Tuning a nanobody against a halobacterial cupin domain-containing protein

The starting design is a 116-residue nanobody that rests against a largely hydrophobic helix of its target, a cupin domain-containing protein from Halobacteria.

Target sequence: MTERMRNGSEGLTAESASSQVIENPIAGEQVTFLRRRDDTDGELVELELVAEPFAAGPPEHVHDHQEERFEILAGSVTGTLDGEPFTATAGDSLVVSAGTPHRWWNDGEEELRARVEVRPALEIAEFLETVYGLAADGKTNAKGIPNPLQMAVIADHYWETNHLVSPPAPIQKLVFSLLAPLGRLVGYRAFYPEYSSRSDRVD

Starting nanobody: QVQLQESGGGLVQAGGSLRLSCAASGNISRLETYGWYRQAPGKEREFVAGIIVTITKYADSVKGRFTISRDNAKNTVYLQMNSLKPEDTAVYYCAAEDSVTQEFYWGQGTQVTVSS

Structure prediction before any mutation:
């Protein structure tokens, strides 16, 4: 069931909103955080997504404990929800229930713009900052994937926020639980303060 | 409380070998991952080798020359260092990760000096 979400209030000034922007040049994506975990006492993260024409989007993934609500503001999005194809255009809304495997991409000739709410917040903002920061810093391959140890540290830490659908979850958990400690020992981290979009955060 | 104690450092000629040991004691039940780091004068501490269960990782500069291993019965981790070079000269530190908090415990270090 498609549901429309309306929250147009701005939680930050224009200058602060500029500092809340992250970009992933490998993926052709930009995210602007409108409200984060601390702004909502953990209830949600609200963000605006911009994806370039033909952006490939993320691989198929699942949020075991989060609902995502998309409002399409411009362009179109194509994807799958639990294996079922969908397309949405400006004015449409989508709800991805917790535990639903999904994937999206922009196979249109126009820029996709969407307002997204993720409930509860968990660490989705930090996850995005880390993945986007590594890509922008040249620390990923051409598909936006970091080396296996960095990937393991990220996947292990953020497992409760999201994880890939394939390979099967028990195999992923075993592999990442063994590799992540080695990754941390090498110096890879799940969060990099230098990639945080909130440069003026309190200590 | 966790204590890590390194031993086996010393002076050795280039091309020689040393075996470092790291004995873990105290509340070590949550220590699953162990590693070795080194720090040369004026340089930052750098990763040398790590082990979890039987899975190992090595810094590129030591691959093929150094071997990390663990004796679970003795709660001791070893670093076998072969074909030593002057650039291996450093203080070598043992480290272990608390599997719950992900904080690291460090030993006091043992000096390895490789003369040319």
């Amino acid at each position: 069931m498609t549901e429309r979400m309306r929250n147009g209030s701005e939680g930050l000034t224009a200058e602060s909103a500029s500092s809340q922007v992250i970009e992933n040049p490998i993926a052709g994506e930009q995210v602007t955080f409108l409200r984060r975990r601390d702004d909502t006492d953990g209830e949600l993260v609200e963000l605006e997504l911009v994806a370039e024409p033909f952006a490939a989007g993320p691989p198929e993934h699942v949020h075991d404990h989060q609902e995502e609500r998309f409002e399409i503001l411009a362009g179109s999005v194509t994807g799958t929800l639990d294996g079922e194809p969908f397309t949405a255009t400006a004015g449409d809304s989508l709800v991805v229930s917790a535990g639903t495997p999904h994937r999206w991409w922009n196979d249109g000739e126009e820029e996709l713009r969407a307002r997204v709410e993720v409930r509860p917040a968990l660490e989705i903002a930090e996850f995005l900052e880390t993945v986007y920061g590594l890509a922008a810093d040249g620390k990923t391959n051409a598909k936006g994937i970091p080396n296996p140890l960095q990937m393991a540290v990220i996947a292990d830490h953020y497992w409760e926020t999201n994880h890939l659908v394939s390979p099967p979850a028990p195999i992923q958990k075993l592999v990442f639980s063994l590799l992540a400690p080695l990754g941390r020992l090498v110096g890879y981290r799940a969060f990099y303060p230098e990639y945080s979009s909130r440069s003026d955060r309190v200590d | 409380q966790v204590q890590l104690q390194e031993s086996g450092g010393g002076l050795v000629q280039a091309g020689g070998s040393l075996r470092l040991s790291c004995a873990a004691s105290g509340n070590i039940s949550r220590l699953e991952t162990y590693g070795w780091y080194r720090q040369a004068p004026g340089k930052e501490r750098e990763f040398v080798a790590g082990i979890i269960v039987t899975i190992t990782k090595y810094a590129d500069s030591v691959k093929g020359r150094f071997t990390i291993s663990r004796d679970n019965a003795k709660n001791t981790v070893y670093l076998q260092m072969n074909s030593l070079k002057p650039e291996d000269t450093a203080v070598y530190y043992c480290a272990a990760e608390d599997s719950v908090t992900q904080e690291f415990y460090w030993g006091q270090g043992t000096q390895v000096t490789v003369s040319s």

The binder's T33, F47, I52 and I55 cover the target's L178, P181, L182, L185 and V186, and binder Y37 hydrogen-bonds to the backbone of L185. In the CDR3 loop, E97, Q102 and F104 gather around target R184. Mutations always belong to the binder, and residues numbered above 116 to the target. All structures and mutation effects here are computed predictions, not measurements.

Each candidate is built on and compared with the template, the best design so far.

Binder Y34 and I51 only graze target L185 and L182, respectively. Does binding get worse or better with Y34F+I51L?

Result: Worse, the prediction says. Both positions stay marginal, with L51 also brushing L185, so the contacts do not explain the loss.

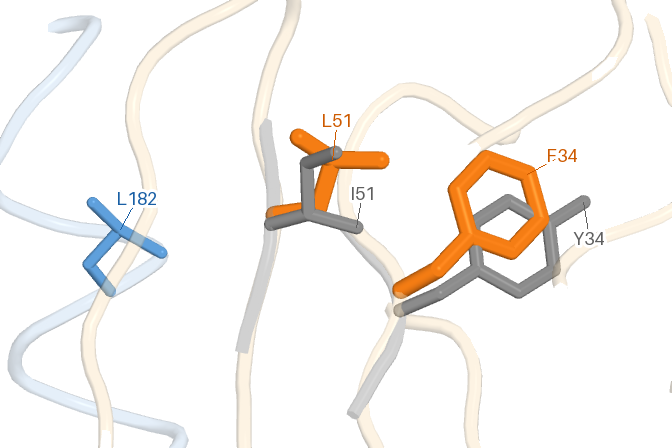
I51L and Y34F with target L182, old side chains in gray, new ones in orange and target residues in blue. Dashes in these pictures mark polar contacts in a single prediction; some don't hold up in repeat predictions, and the text doesn't count them.

I52 lies against L178, P181 and L182, E97 forms a salt bridge with R184, and F104 covers R184 and L185. Would I52Y+E97D+F104W compromise the binder's hold?

Result: Yes, severely in the model, which finds no reliable pose. Larger rings may crowd the helix, and the shorter aspartate may struggle to reach R184.

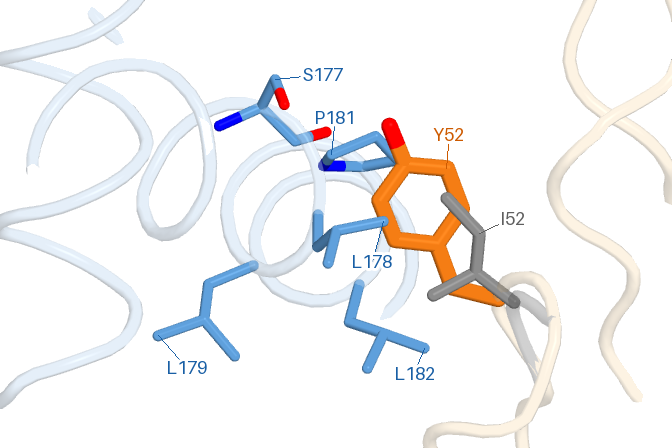
I52Y laid onto the template's pose, with target S177, L178, L179, P181 and L182.

G50 skims L182 and L185, I55 rests on L178 and L182, and E97 pairs with R184. True or false: G50L+I55V+E97M would boost affinity.

Result: False; predicted affinity falls sharply, and the binder's placement becomes uncertain. Methionine cannot form the salt bridge, and leucine may not fit where glycine sits.

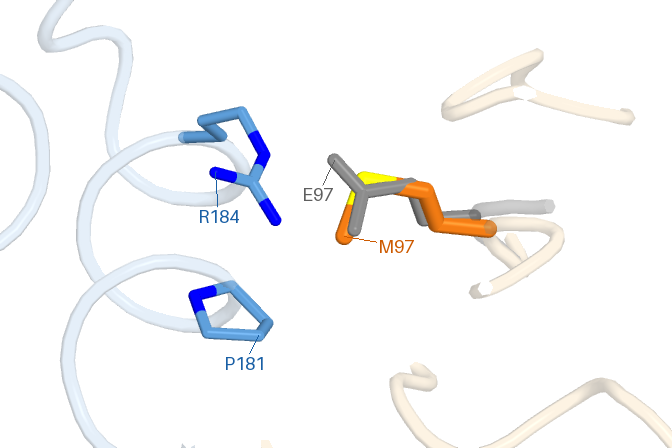
E97M laid onto the template's pose, with target P181 and R184.

G50 and I52 sit by L182, while K57 meets L149. What does G50E+I52S+K57I do to binding?

Result: It greatly weakens predicted binding, leaving no dependable pose. A charge and a small polar group plausibly suit this oily surface poorly, though the three effects cannot be separated.

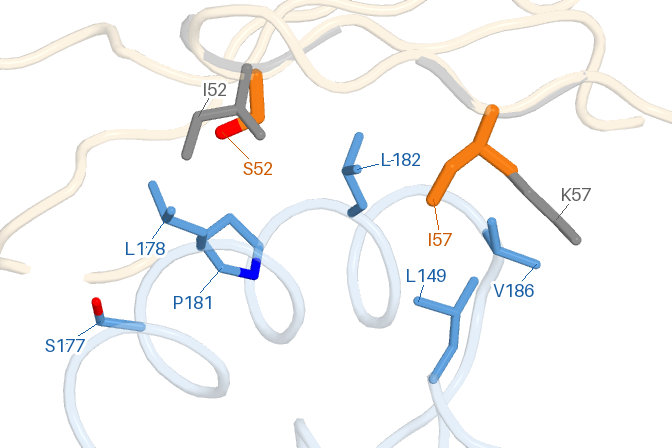
I52S and K57I overlaid on the template's pose, with target residues including L149, L178, L182 and V186.

I52V+E97R changes the isoleucine on the helix and the glutamate paired with R184. Is binding worse or better?

Result: Much worse, most likely; no convincing complex is predicted. Arginine would face another positive charge, and valine offers the helix less surface.

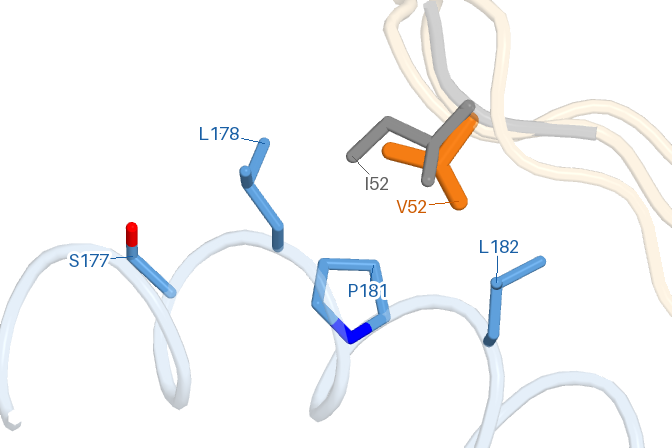
I52V overlaid on the template's pose, with target S177, L178, P181 and L182.

T33 leans on P181, and Q102 on R184. Would T33M+Q102G loosen the binder's hold?

Result: Yes, the expected hold is far weaker, with no settled pose. Methionine may be too long for its spot, while glycine removes a side chain flanking R184.

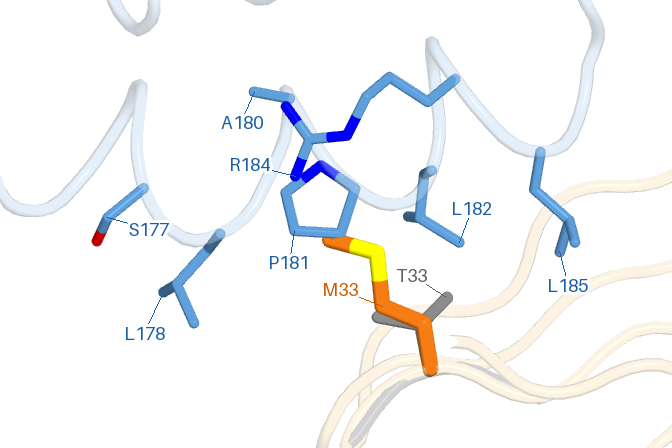
T33M on the template's pose, with target P181 and its neighbours.

I51 brushes L182, and F104 lies over R184 and L185. True or false: I51P+F104G would raise affinity.

Result: False; computed affinity drops steeply, and no trustworthy pose emerges. Proline may distort the strand entering CDR2, and glycine gives up the whole aromatic contact.

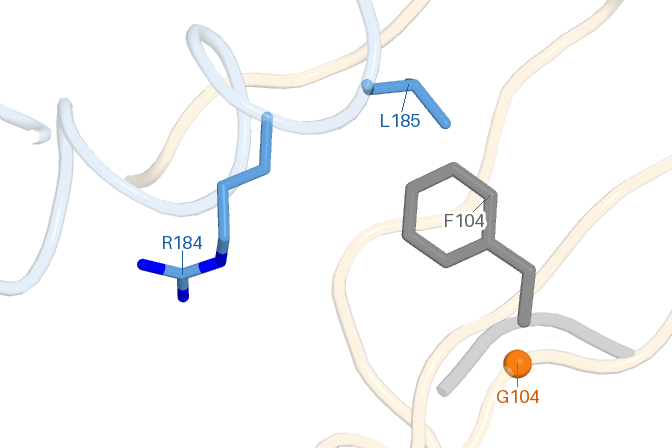
F104G on the template's pose, with target R184 and L185.

What does F104L alone do, replacing that same ring over R184 and L185?

Result: Nothing notable; predicted binding holds steady, and the starting design remains the template. L104 only grazes L185, while K57 picks up V186. The ring itself appears dispensable.

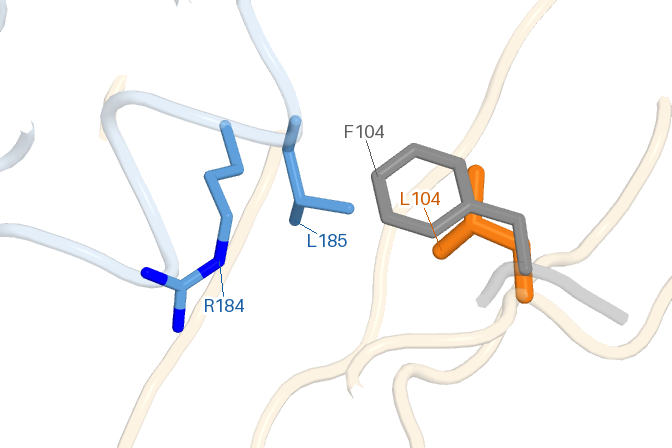
F104L beside target R184 and L185.

V53 lightly touches L178, while S99 and V100 have no lasting target contact. Does binding get worse or better with V53L+S99R+V100T?

Result: Better, by prediction, and this candidate becomes the template. L53 still only skims L178 and the other two remain unengaged, so their contacts leave the gain unexplained.

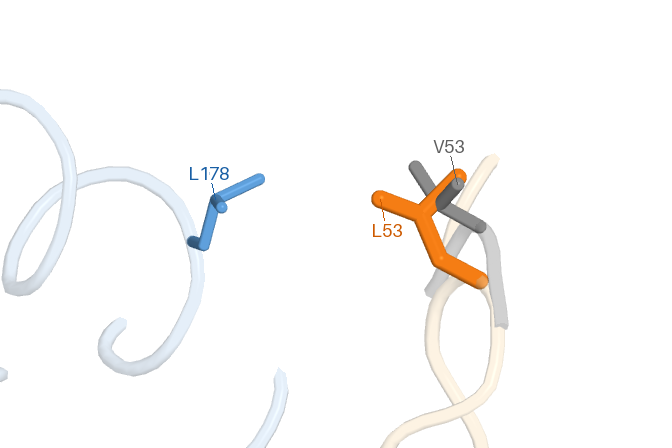
V53L beside target L178.

In this template, Y34 grazes L185, I52 meets P181 and L182, and K57 spans L149, L182 and V186. Would Y34S+I52L+K57R compromise the hold?

Result: Yes, the modelled hold weakens greatly. L52 keeps L182 but loses P181, S34 and R57 retain the old contacts, and binder E32 and I55 gain P181 and L182, respectively. Isoleucine's branching may fit better, or losing Y34 may unsettle CDR1.

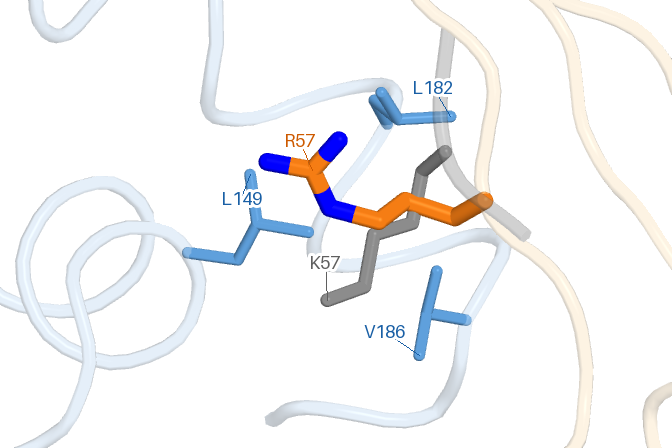
K57R with target L149, L182 and V186.

T33 now nestles against P181, L182 and L185, and L53 brushes L178. True or false: T33D+L53Y would boost affinity.

Result: False; predicted affinity goes far down. The binder adopts a different pose, with D33 making no steady contact. Y53 lies against target R37, L122 and E123, hydrogen-bonding to the last. The cost of burying aspartate against nonpolar residues may disfavor the original site.

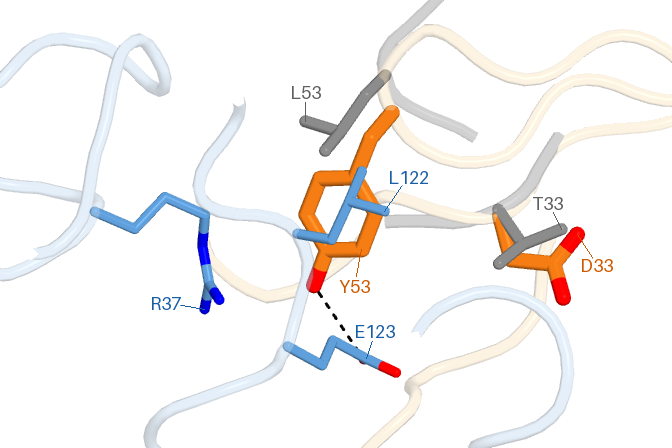
L53Y and T33D, the old binder laid onto the new pose, with target R37, L122 and E123.

K57 lies among L149, L182 and V186. What does K57I do to binding?

Result: It strengthens predicted binding and joins the template. I57 keeps L149 and L182 and lets go of V186. An uncharged side chain probably suits these leucines better than lysine does. This suggests that the earlier G50E+I52S+K57I suffers from its other mutations.

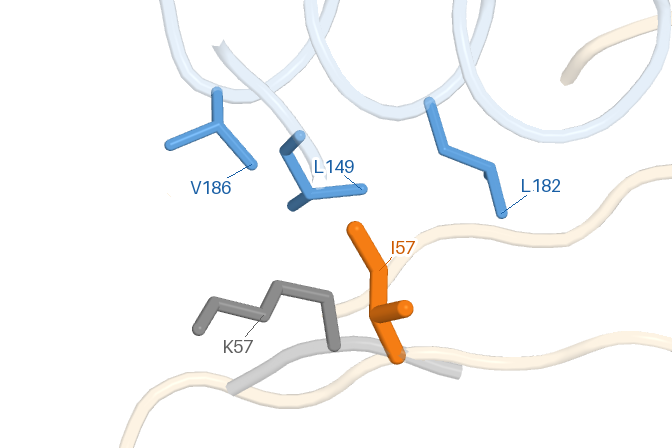
K57I with target L149, L182 and V186.

A95 has no steady target contact, and F104 rests on L185. Is binding worse or better with A95V+F104L?

Result: Better, according to the model, and both mutations carry forward. V95 reaches L185 as L104 eases away. T33 gains L182, Y37 hydrogen-bonds to the backbone of V186, and F47 loses L185. Since F104L alone is neutral on an earlier template, valine filling space beside L185 is the likelier cause.

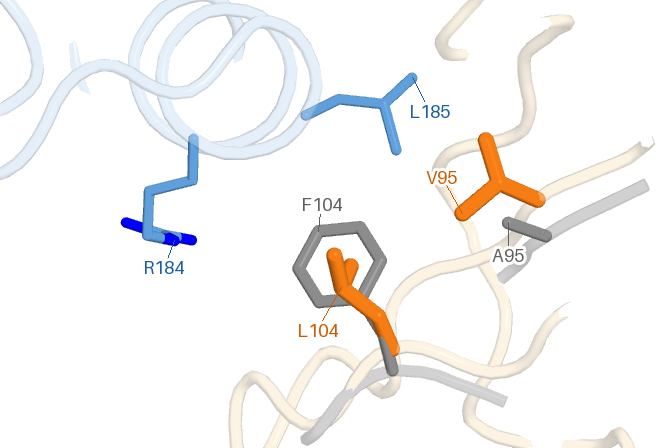
F104L and A95V with target R184 and L185.

I51 makes only glancing contact with L182. Would I51M compromise the hold?

Result: Unlikely; the predicted hold stays about the same, and the template keeps I51. Methionine is just as peripheral, which probably explains why little changes.

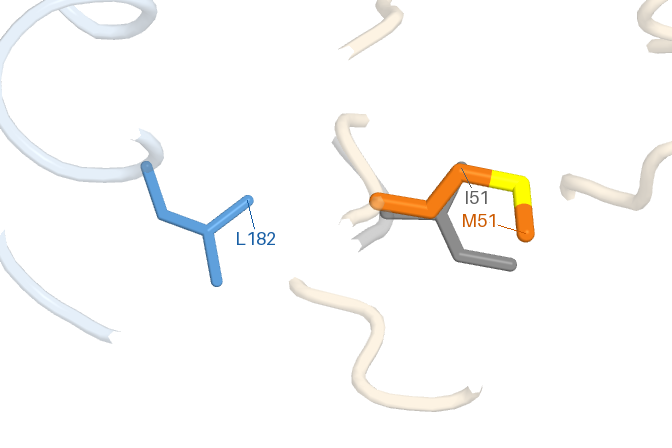
I51M beside target L182.

E97 forms its salt bridge with R184, and Q102 lies alongside that arginine. True or false: E97V+Q102S would raise affinity.

Result: False; expected affinity plunges. V97 meets P181 and L185, and S102 touches and hydrogen-bonds to R184. Y37, F47 and I57 gain contacts, while I52 loses P181 and I55 loses L178. The new interactions apparently cannot replace the charge pair.

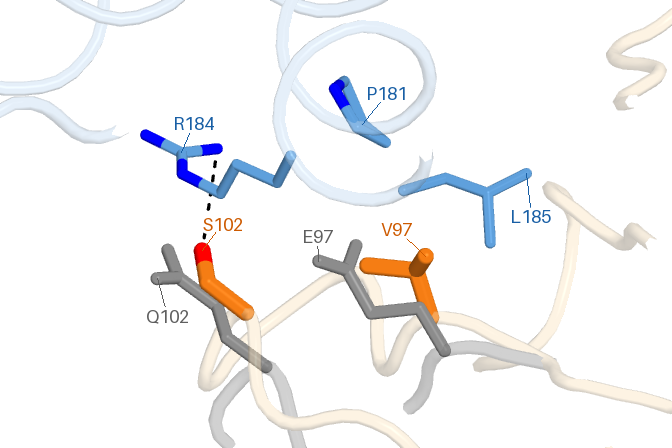
E97V and Q102S with target P181, R184 and L185.

Y34 and G35 skim L185, while I55 covers L178 and L182. What does Y34S+G35T+I55L do to binding?

Result: It weakens computed binding drastically, with no reliable placement. Threonine may crowd L185, although Y34S, present in another large loss, is also a suspect.

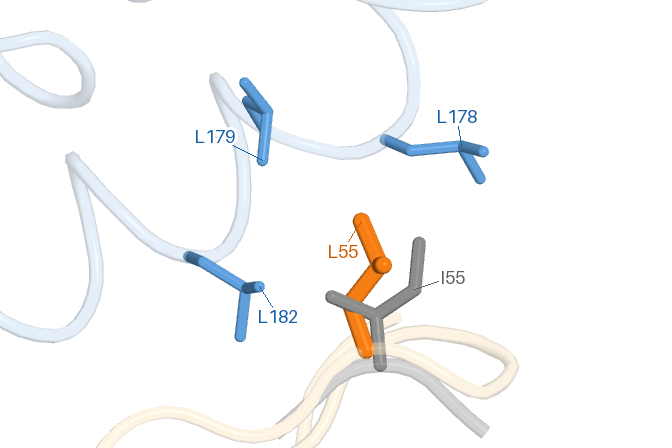
I55L laid onto the template's pose, with target L178, L179 and L182.

G35 and L104 each just reach L185. Does binding get worse or better with G35A+L104M?

Result: Far worse, in the prediction. A35, M104 and Y37 all press on L185, and M104 also meets R184. More contact need not mean a better fit: even a methyl group at position 35 may take up room that L185 needs.

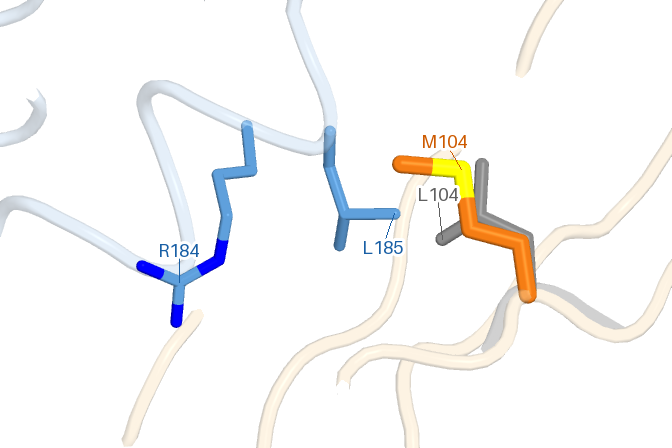
L104M beside target R184 and L185.

The best design is therefore V53L+K57I+A95V+S99R+V100T+F104L, with a confidently modelled interface and far better predicted binding than the start.

Final nanobody: QVQLQESGGGLVQAGGSLRLSCAASGNISRLETYGWYRQAPGKEREFVAGIILTITIYADSVKGRFTISRDNAKNTVYLQMNSLKPEDTAVYYCVAEDRTTQELYWGQGTQVTVSS

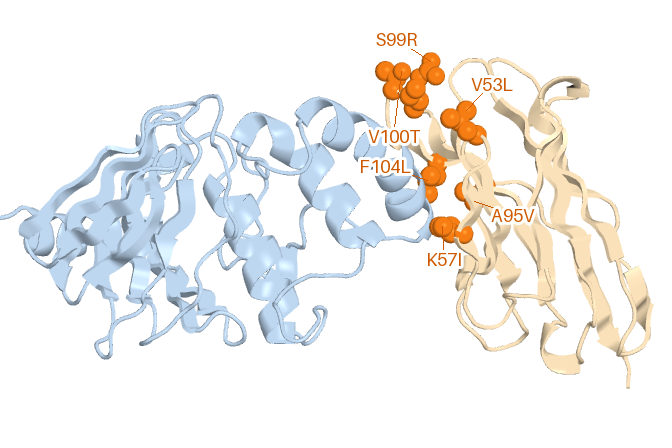
The whole final complex, target in pale blue and binder in pale orange, with side chains that differ from the start as orange spheres.

Against this target, the predictions favor closely fitted, uncharged side chains over the helix from L178 to V186. On the binder, that means a compact threonine at 33, isoleucines at 52, 55 and 57 around target L182, valine at 95 against L185, and phenylalanine at 47 against V186. Polar anchors complete the interface: Y37 bonds to the backbone of L185 and V186, and E97, flanked by Q102, pairs with R184.

The predictions disfavor added charge on the hydrophobic patch, larger residues in place of G35 or G50, and replacement of T33, Y34, I52 or E97. These cautions come from combined mutations, so each position's share of the loss remains uncertain.